# Shaping a minibinder against a Klausavirus RusA-like resolvase

The target was a RusA-like resolvase from Klausavirus, possibly one domain of the full protein.

Target sequence: MMLHNPPLIIVAHVPMVDALNANKGGHWGSTSPKVKVLREQGGWLMREKHKGRNVYFERCHINVRVLFPNKDRNRDTMNYYPTSKAHVDGFIDAKLAANDHEGIVIGPHLWPTRELSGIPRIAKFIYTIHHLDSTYE

Starting binder, 85 residues: EEEEEEEEDEDDDEFFKLVKEYAKEVVKEALEEAEEKGIKDKEGKEKILEKYIKKLKDDYEKKGEDPQEFFLIRSLIKSAFDKAQ

In silico complex, binder last:
Amino acid sequence: MMLHNPPLIIVAHVPMVDALNANKGGHWGSTSPKVKVLREQGGWLMREKHKGRNVYFERCHINVRVLFPNKDRNRDTMNYYPTSKAHVDGFIDAKLAANDHEGIVIGPHLWPTRELSGIPRIAKFIYTIHHLDSTYE
Amino acid sequence: EEEEEEEEDEDDDEFFKLVKEYAKEVVKEALEEAEEKGIKDKEGKEKILEKYIKKLKDDYEKKGEDPQEFFLIRSLIKSAFDKAQ
Repeated sequence: MMLHNPPLIIVAHVPMVDALNANKGGHWGSTSPKVKVLREQGGWLMREKHKGRNVYFERCHINVRVLFPNKDRNRDTMNYYPTSKAHVDGFIDAKLAANDHEGIVIGPHLWPTRELSGIPRIAKFIYTIHHLDSTYE
Repeated sequence: EEEEEEEEDEDDDEFFKLVKEYAKEVVKEALEEAEEKGIKDKEGKEKILEKYIKKLKDDYEKKGEDPQEFFLIRSLIKSAFDKAQ
């Protein structure tokens, strides 16, 4: 009668200087050190969520809200997709799902918000991970 | 981007101030080790710094400390290192 698969919520605190932005100097080879750190962060946060237990989704959809530390009318939330992608790769490293194939992990999909992080110089990336019904397609 | 964060301008809390000072000490130690070893290039110094950062990460994991604190401290260490160049 009860028990549904509620969404999993993960919040990452990202100092703005560590965030990857597709439009800024993050193109020069950022697939190496900054990506690895963000991926490590994602993995650690996923493991902490379940204390090392396997949090396994057969299929999932991931939404992310990016709460910036201040109002900046020049920011485009979509430019922070590389940060969120690195985090999601870390979730998968920590056994969120079998792999990152687009049929299994959908997203991350970024949503702008007016809500601020409340922490100077730090953005909050708030992930909501929804179970999807399994399909063999 | 606005240069000032009106509500938080220069208003770092006690914890943030402590970790900024700690970050500076970590960089100081790493640069002293680089000098002792005759390492002068930025990449070599960064390798030494990463050793100190990894030790901190390992301590946080072993003690079950907050990952969010570690990544903040790491960010401040990297920032202090860049300023020291």

The site included a helical face bearing V37, E40, Q41, W44, L45 and E48, a strand containing V11 and H13, and a flank running from I119 to I122. All structures and binding effects here were computed, and none was tested experimentally. Each mutant altered the binder and was compared with the reference, the best design up to that point.

## Helix 3 and the target's strand

Against the starting design, Q68R+S75N lost heavily on predicted affinity. In binder helix 3, Q68 had hydrogen-bonded to the backbone of target V11 and H13, while S75 had touched target P15 and hydrogen-bonded to D18. The mutant had no reliable pose. Both replacements were larger and may have crowded these polar contacts.

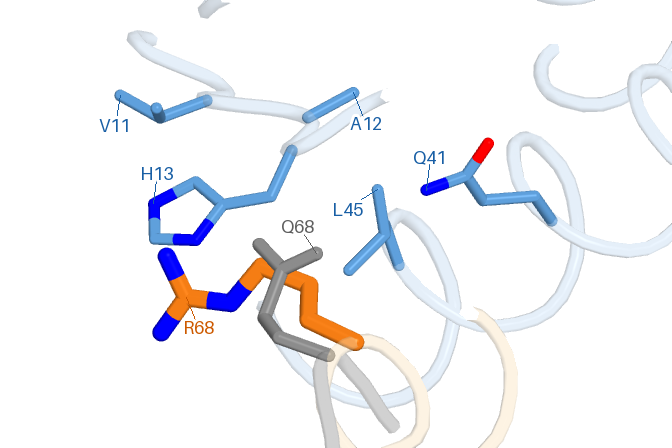
Q68R overlaid on the earlier pose near target V11, H13 and Q41, with the old side chain gray, the new one orange and target residues blue. Only one of the repeated predictions is pictured each time, with dashes for its possible hydrogen bonds; the discussion ignores those that don't recur across predictions.

With K57M+Q68N, predicted affinity rose sharply, and this mutant became the reference. In helix 2, methionine lay against target E40 and W44 as lysine had. N68 kept the backbone hydrogen bonds, added contact with target A12 and gained a hydrogen bond to Q41. The shorter amide plausibly fitted better between strand and helix, although M57 may have shared the credit.

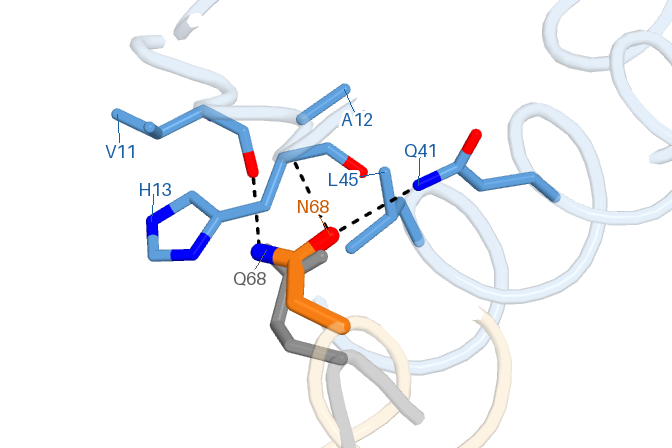
Q68N beside target V11, A12, H13 and Q41.

## Helix 3 across the target's helices

Modeling placed G64T+S75F far below the reference. Binder G64, in the loop before helix 3, had grazed target K51, whereas threonine made no lasting contact. F75 spread over target P15, D18, V37, L38 and Q41 but gave up the hydrogen bond to D18. The pose shifted, separating binder Y60 from target W44 and breaking the salt bridge from binder E61 to target R47. The ring may have wedged the binder out of position.

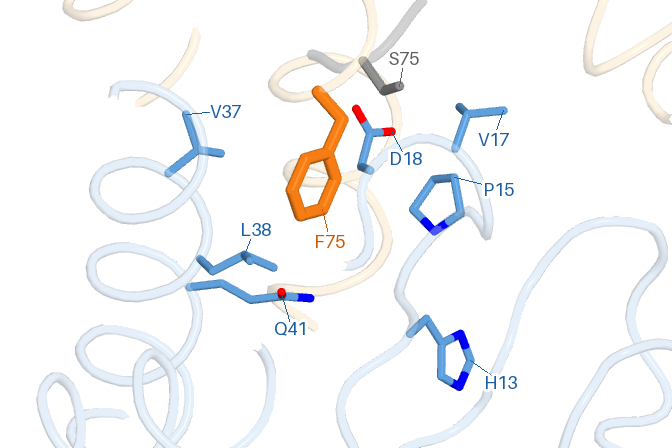
S75F among target P15, D18, V37, L38 and Q41.

For P67F+F70I, expected binding deteriorated severely. Binder P67 had nestled against target W44, L45 and E48, and binder F70 had also rested on W44. No dependable pose remained. Proline is compact and suits the start of a helix, so phenylalanine may have been too bulky, while isoleucine removed an aromatic partner for the tryptophan.

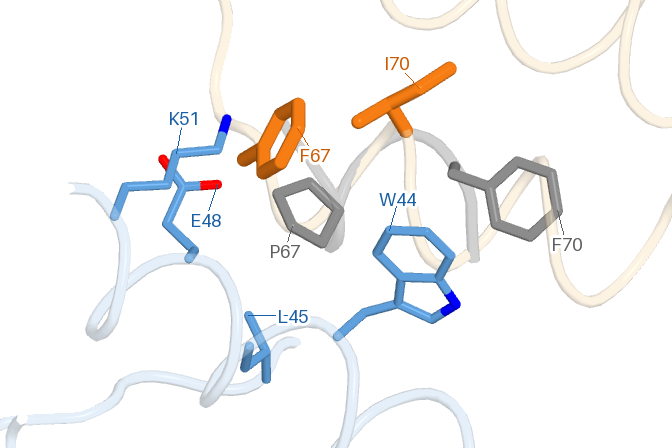
P67F and F70I near target W44, L45 and E48.

The N68A+F71K mutant lost badly on predicted affinity and could not be placed with confidence. Alanine lacked the amide that had linked binder N68 to the target's strand and Q41. Binder F71 had covered target V37, E40, Q41 and W44, and burying a charged lysine there would probably be costly. Either change could have been responsible.

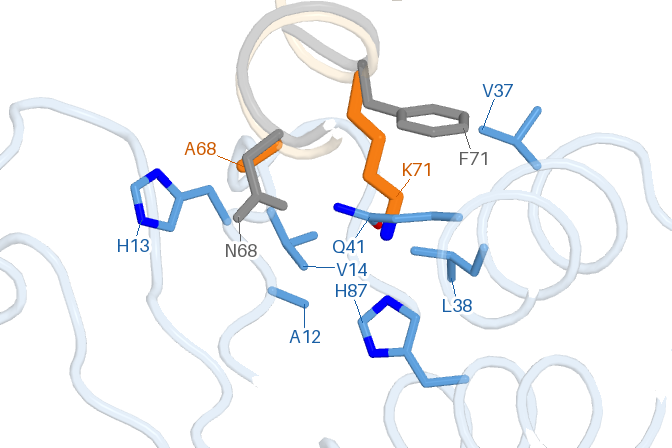
N68A and F71K overlaid on the earlier pose near target H13, V37 and Q41.

## Helix 2 beside target W44

With Y60F+E61I, modeled affinity rose, and both mutations were carried forward. Both helix 2 positions still touched target W44, although the salt bridge to R47 disappeared, and binder E7 gained contact with target R121. Dropping a hydroxyl and a carboxylate may have made better surroundings for the largely nonpolar tryptophan ring.

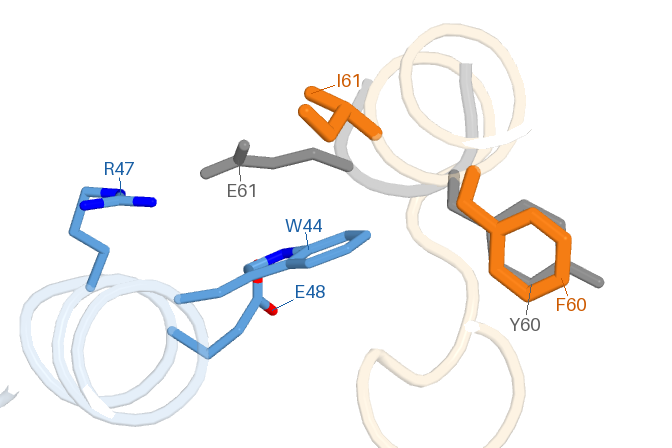
Y60F and E61I near target W44, R47 and E48.

The calculations put M57R+P67I below the reference. R57 formed a salt bridge with target E40 and still touched W44, while I67 kept proline's partners, W44, L45 and E48. However, binder F60 and F70 both lost contact with W44. The new charge pair apparently did not make up for the disturbed aromatic packing.

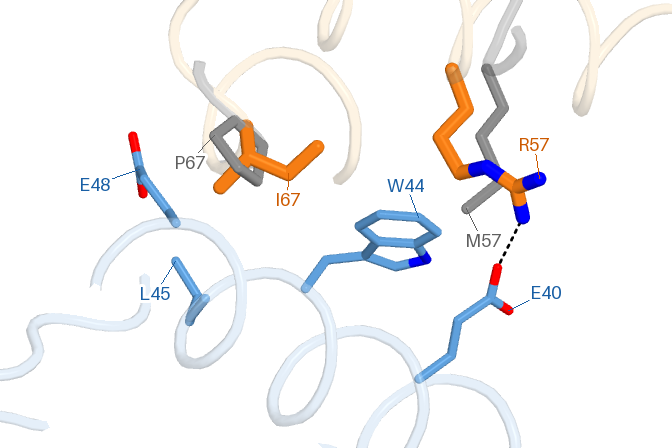
M57R and P67I beside target E40, W44, L45 and E48.

## The N-terminal loop and the binder's helices

For E1S+D9Q, predicted binding held roughly steady, and the reference was kept. In the binder's N-terminal loop, E1 had brushed target K24 and D9 had formed a salt bridge with target R121. Neither replacement made a stable contact, and binder E7 also left R121. Exposed charge pairs often contribute little because water competes for them, which might explain the tie.

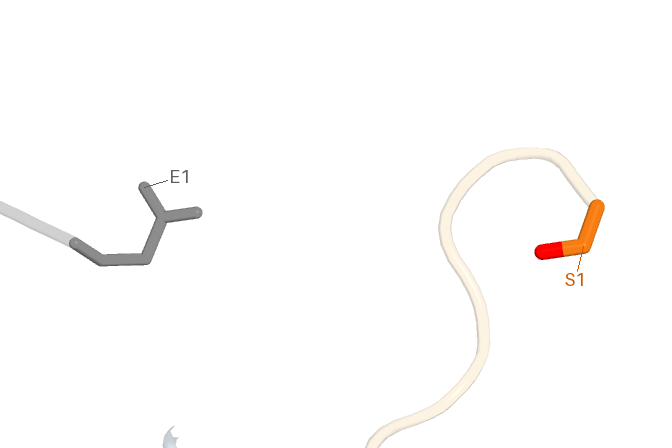
E1S, with the old binder overlaid on the new pose and no target residue close enough to draw.

Against the reference, N68D+F71L lost by a wide margin in predicted affinity, with no trustworthy pose. Aspartate matches asparagine in size but is charged and cannot donate side-chain hydrogen bonds, probably a poor match for the backbone of target V11 and H13. Leucine kept position 71 hydrophobic but lacked the broad ring that had spanned target V37 to W44.

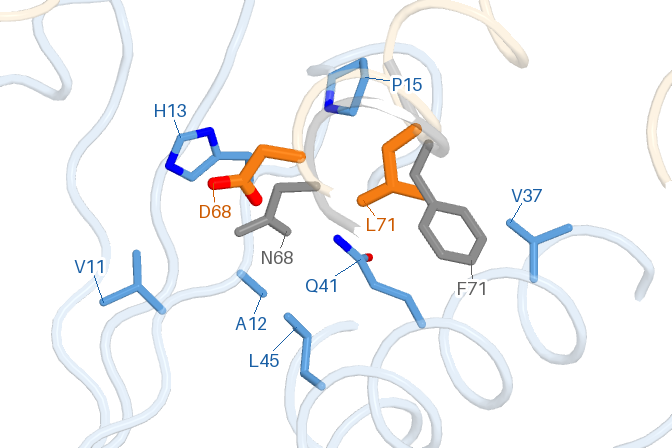
N68D and F71L overlaid on the earlier pose near target V11, H13, V37 and Q41.

With D13P+I61K+S79R, computed affinity rose, making this the reference. Binder D13 had made no persistent contact, whereas proline settled against target P120 and may have stiffened the loop. K61 still lay on target W44, presumably through its hydrocarbon stem, despite the like charge of target R47 nearby. Position 79 in helix 3 had no steady partner before or after, and binder E7 lost contact with target R121. No single mutation could be credited.

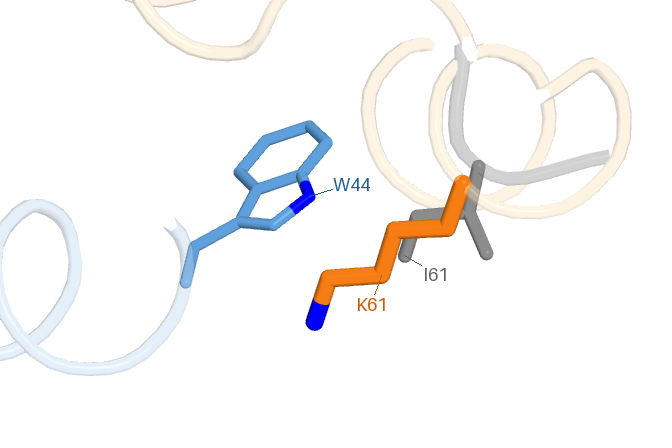
I61K against target W44.

Modeling ranked E1S+Y22K above the reference, and both mutations were retained. Binder position 1, previously unengaged, now made a backbone hydrogen bond with target K24. Neither residue at position 22 in helix 1 held a target contact. Meanwhile, binder M57 lost contact with target E40, as did binder S75 with target P15. Because that new bond needed no particular side chain and E1S had earlier been part of a tie, the contacts left the gain largely unexplained.

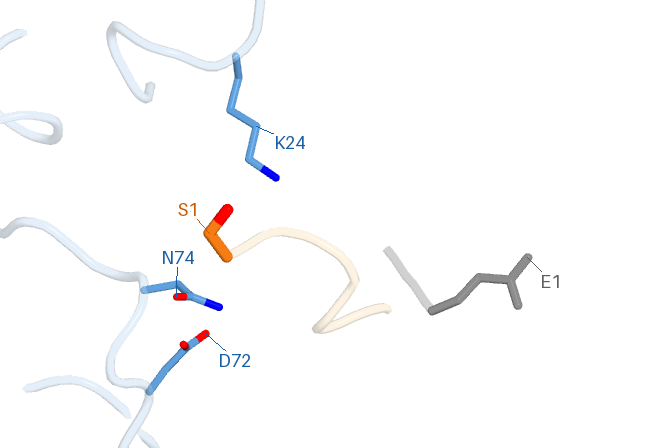
E1S near target K24, D72 and N74, with the old binder overlaid on the new pose.

For D12S+P67F+S75K, expected binding deteriorated steeply, and no convincing pose emerged. Serine removed the charge behind binder D12's salt bridge to target R121. Phenylalanine again replaced the proline against target W44, L45 and E48, and lysine replaced the serine bonded to target D18. Although lysine could complement D18, the result echoed earlier losses involving larger residues at 67 and 75, suggesting limited room.

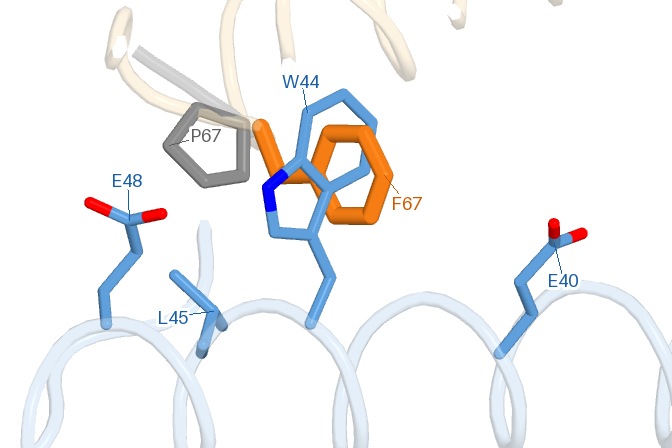
P67F overlaid on the earlier pose near target W44, L45 and E48.

## The I122 flank and the neighboring helical face

The E6D+L72I mutant roughly tied with the reference on predicted affinity and was not kept. Loop position 6 went from grazing target V17 and R121 to grazing only R121. In helix 3, isoleucine touched target I122 as leucine had. Binder M57 and S75 regained target E40 and P15, respectively, while binder K61 neared the like-charged target R47. Both swaps preserved side-chain character, which probably explained the tie.

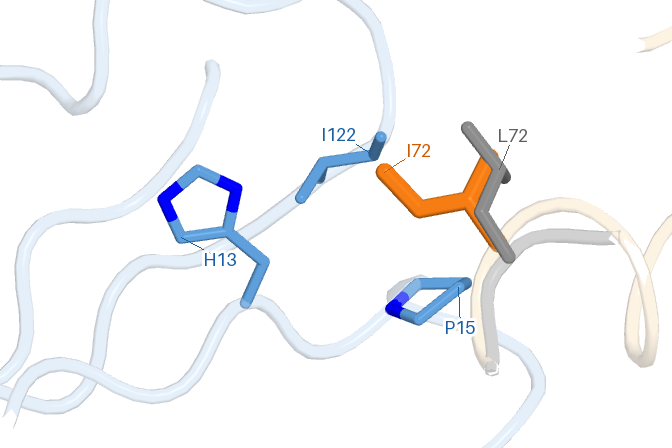
L72I beside target H13, P15 and I122.

With F70V+F71Q, modeled affinity fell drastically, and the pose became uncertain. Both binder rings had rested on target W44, with F71 also reaching V37, E40 and Q41. A small valine and a polar glutamine probably could not supply the same broad nonpolar surface.

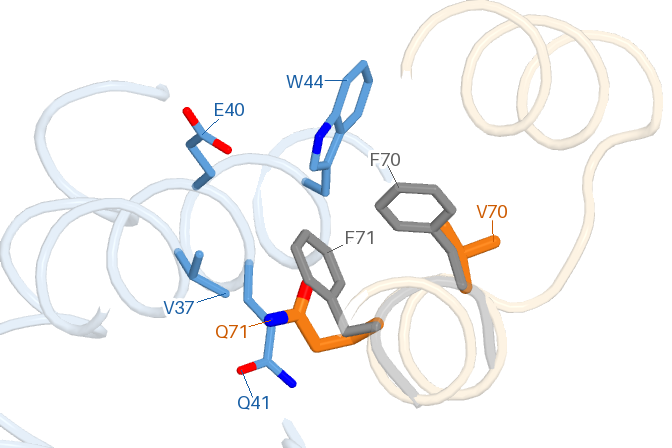
F70V and F71Q near target V37, E40, Q41 and W44.

The calculations placed E36K+L72I about level with the reference, which stayed unchanged. Position 36 in binder helix 1 had no steady target contact with either charge, and I72 again met target I122. Binder S75 regained target P15, and binder K61 approached target R47. This second tie suggested that either aliphatic side chain suited position 72.

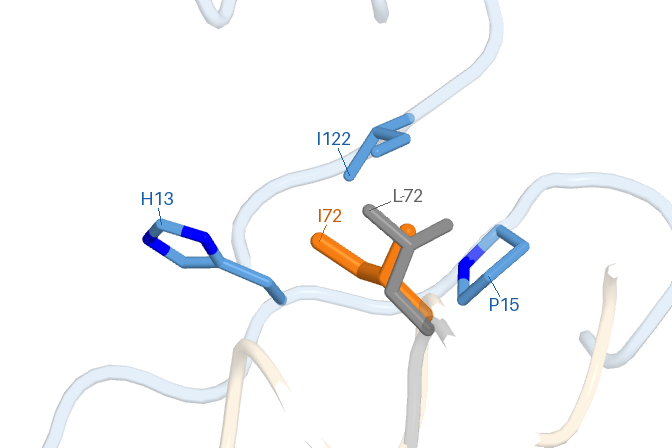
L72I near target H13, P15 and I122.

For E6D+D9Q, predicted binding stayed about the same, so neither mutation was adopted. Both loop positions only skimmed target R121 before and after, and position 6 lost its faint contact with target V17. Binder F15 gained contact with target I119, and binder S75 with target P15. These loop side chains seemed peripheral.

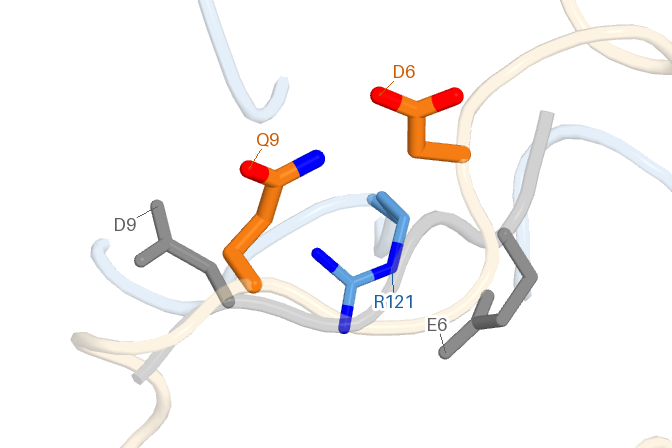
E6D and D9Q near target R121, with the old binder overlaid on the new pose.

## The whole interface

The best design was the reference established by E1S+Y22K. It carried E1S+D13P+Y22K+K57M+Y60F+E61K+Q68N+S79R relative to the start, with far stronger predicted binding and a confidently modeled interface.

Final binder: SEEEEEEEDEDDPEFFKLVKEKAKEVVKEALEEAEEKGIKDKEGKEKILEKYIKKLMDDFKKKGEDPNEFFLIRSLIKRAFDKAQ

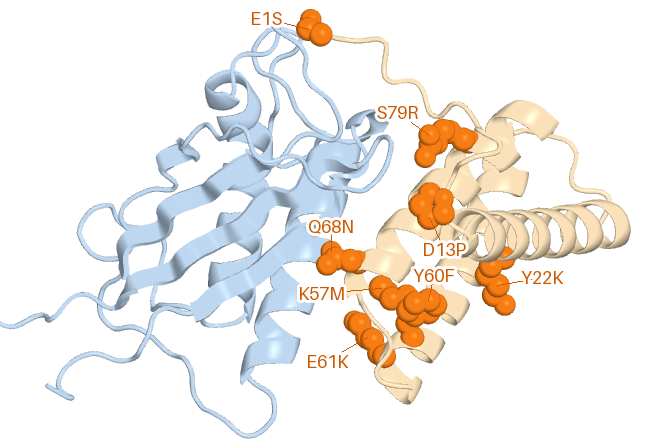
The final complex, with the target pale blue, the binder pale orange and side chains that differ from the start shown as orange spheres.

## What this target wants from a binder

The predictions favored enclosing target W44 with binder M57, F60, P67, F70 and F71, a mostly nonpolar cluster, with the stem of K61 alongside. They also favored a short, neutral amide at binder position 68 to bridge the target's strand and Q41, and a small serine at 75 facing target D18. On the flank, the preferred design set binder P13 and F16 against target P120, paired binder D12 with target R121, and accepted leucine or isoleucine at 72 against target I122. Binder positions 6, 9 and 36 tolerated the changes tried.

The modeled losses argued against enlarging binder positions 67 or 75, removing the rings at 70 and 71, or putting arginine, aspartate or alanine at 68. Because mutations always came in groups, these preferences remained inferences. Overall, the predictions favored close packing and well-placed hydrogen bonds over additional salt bridges.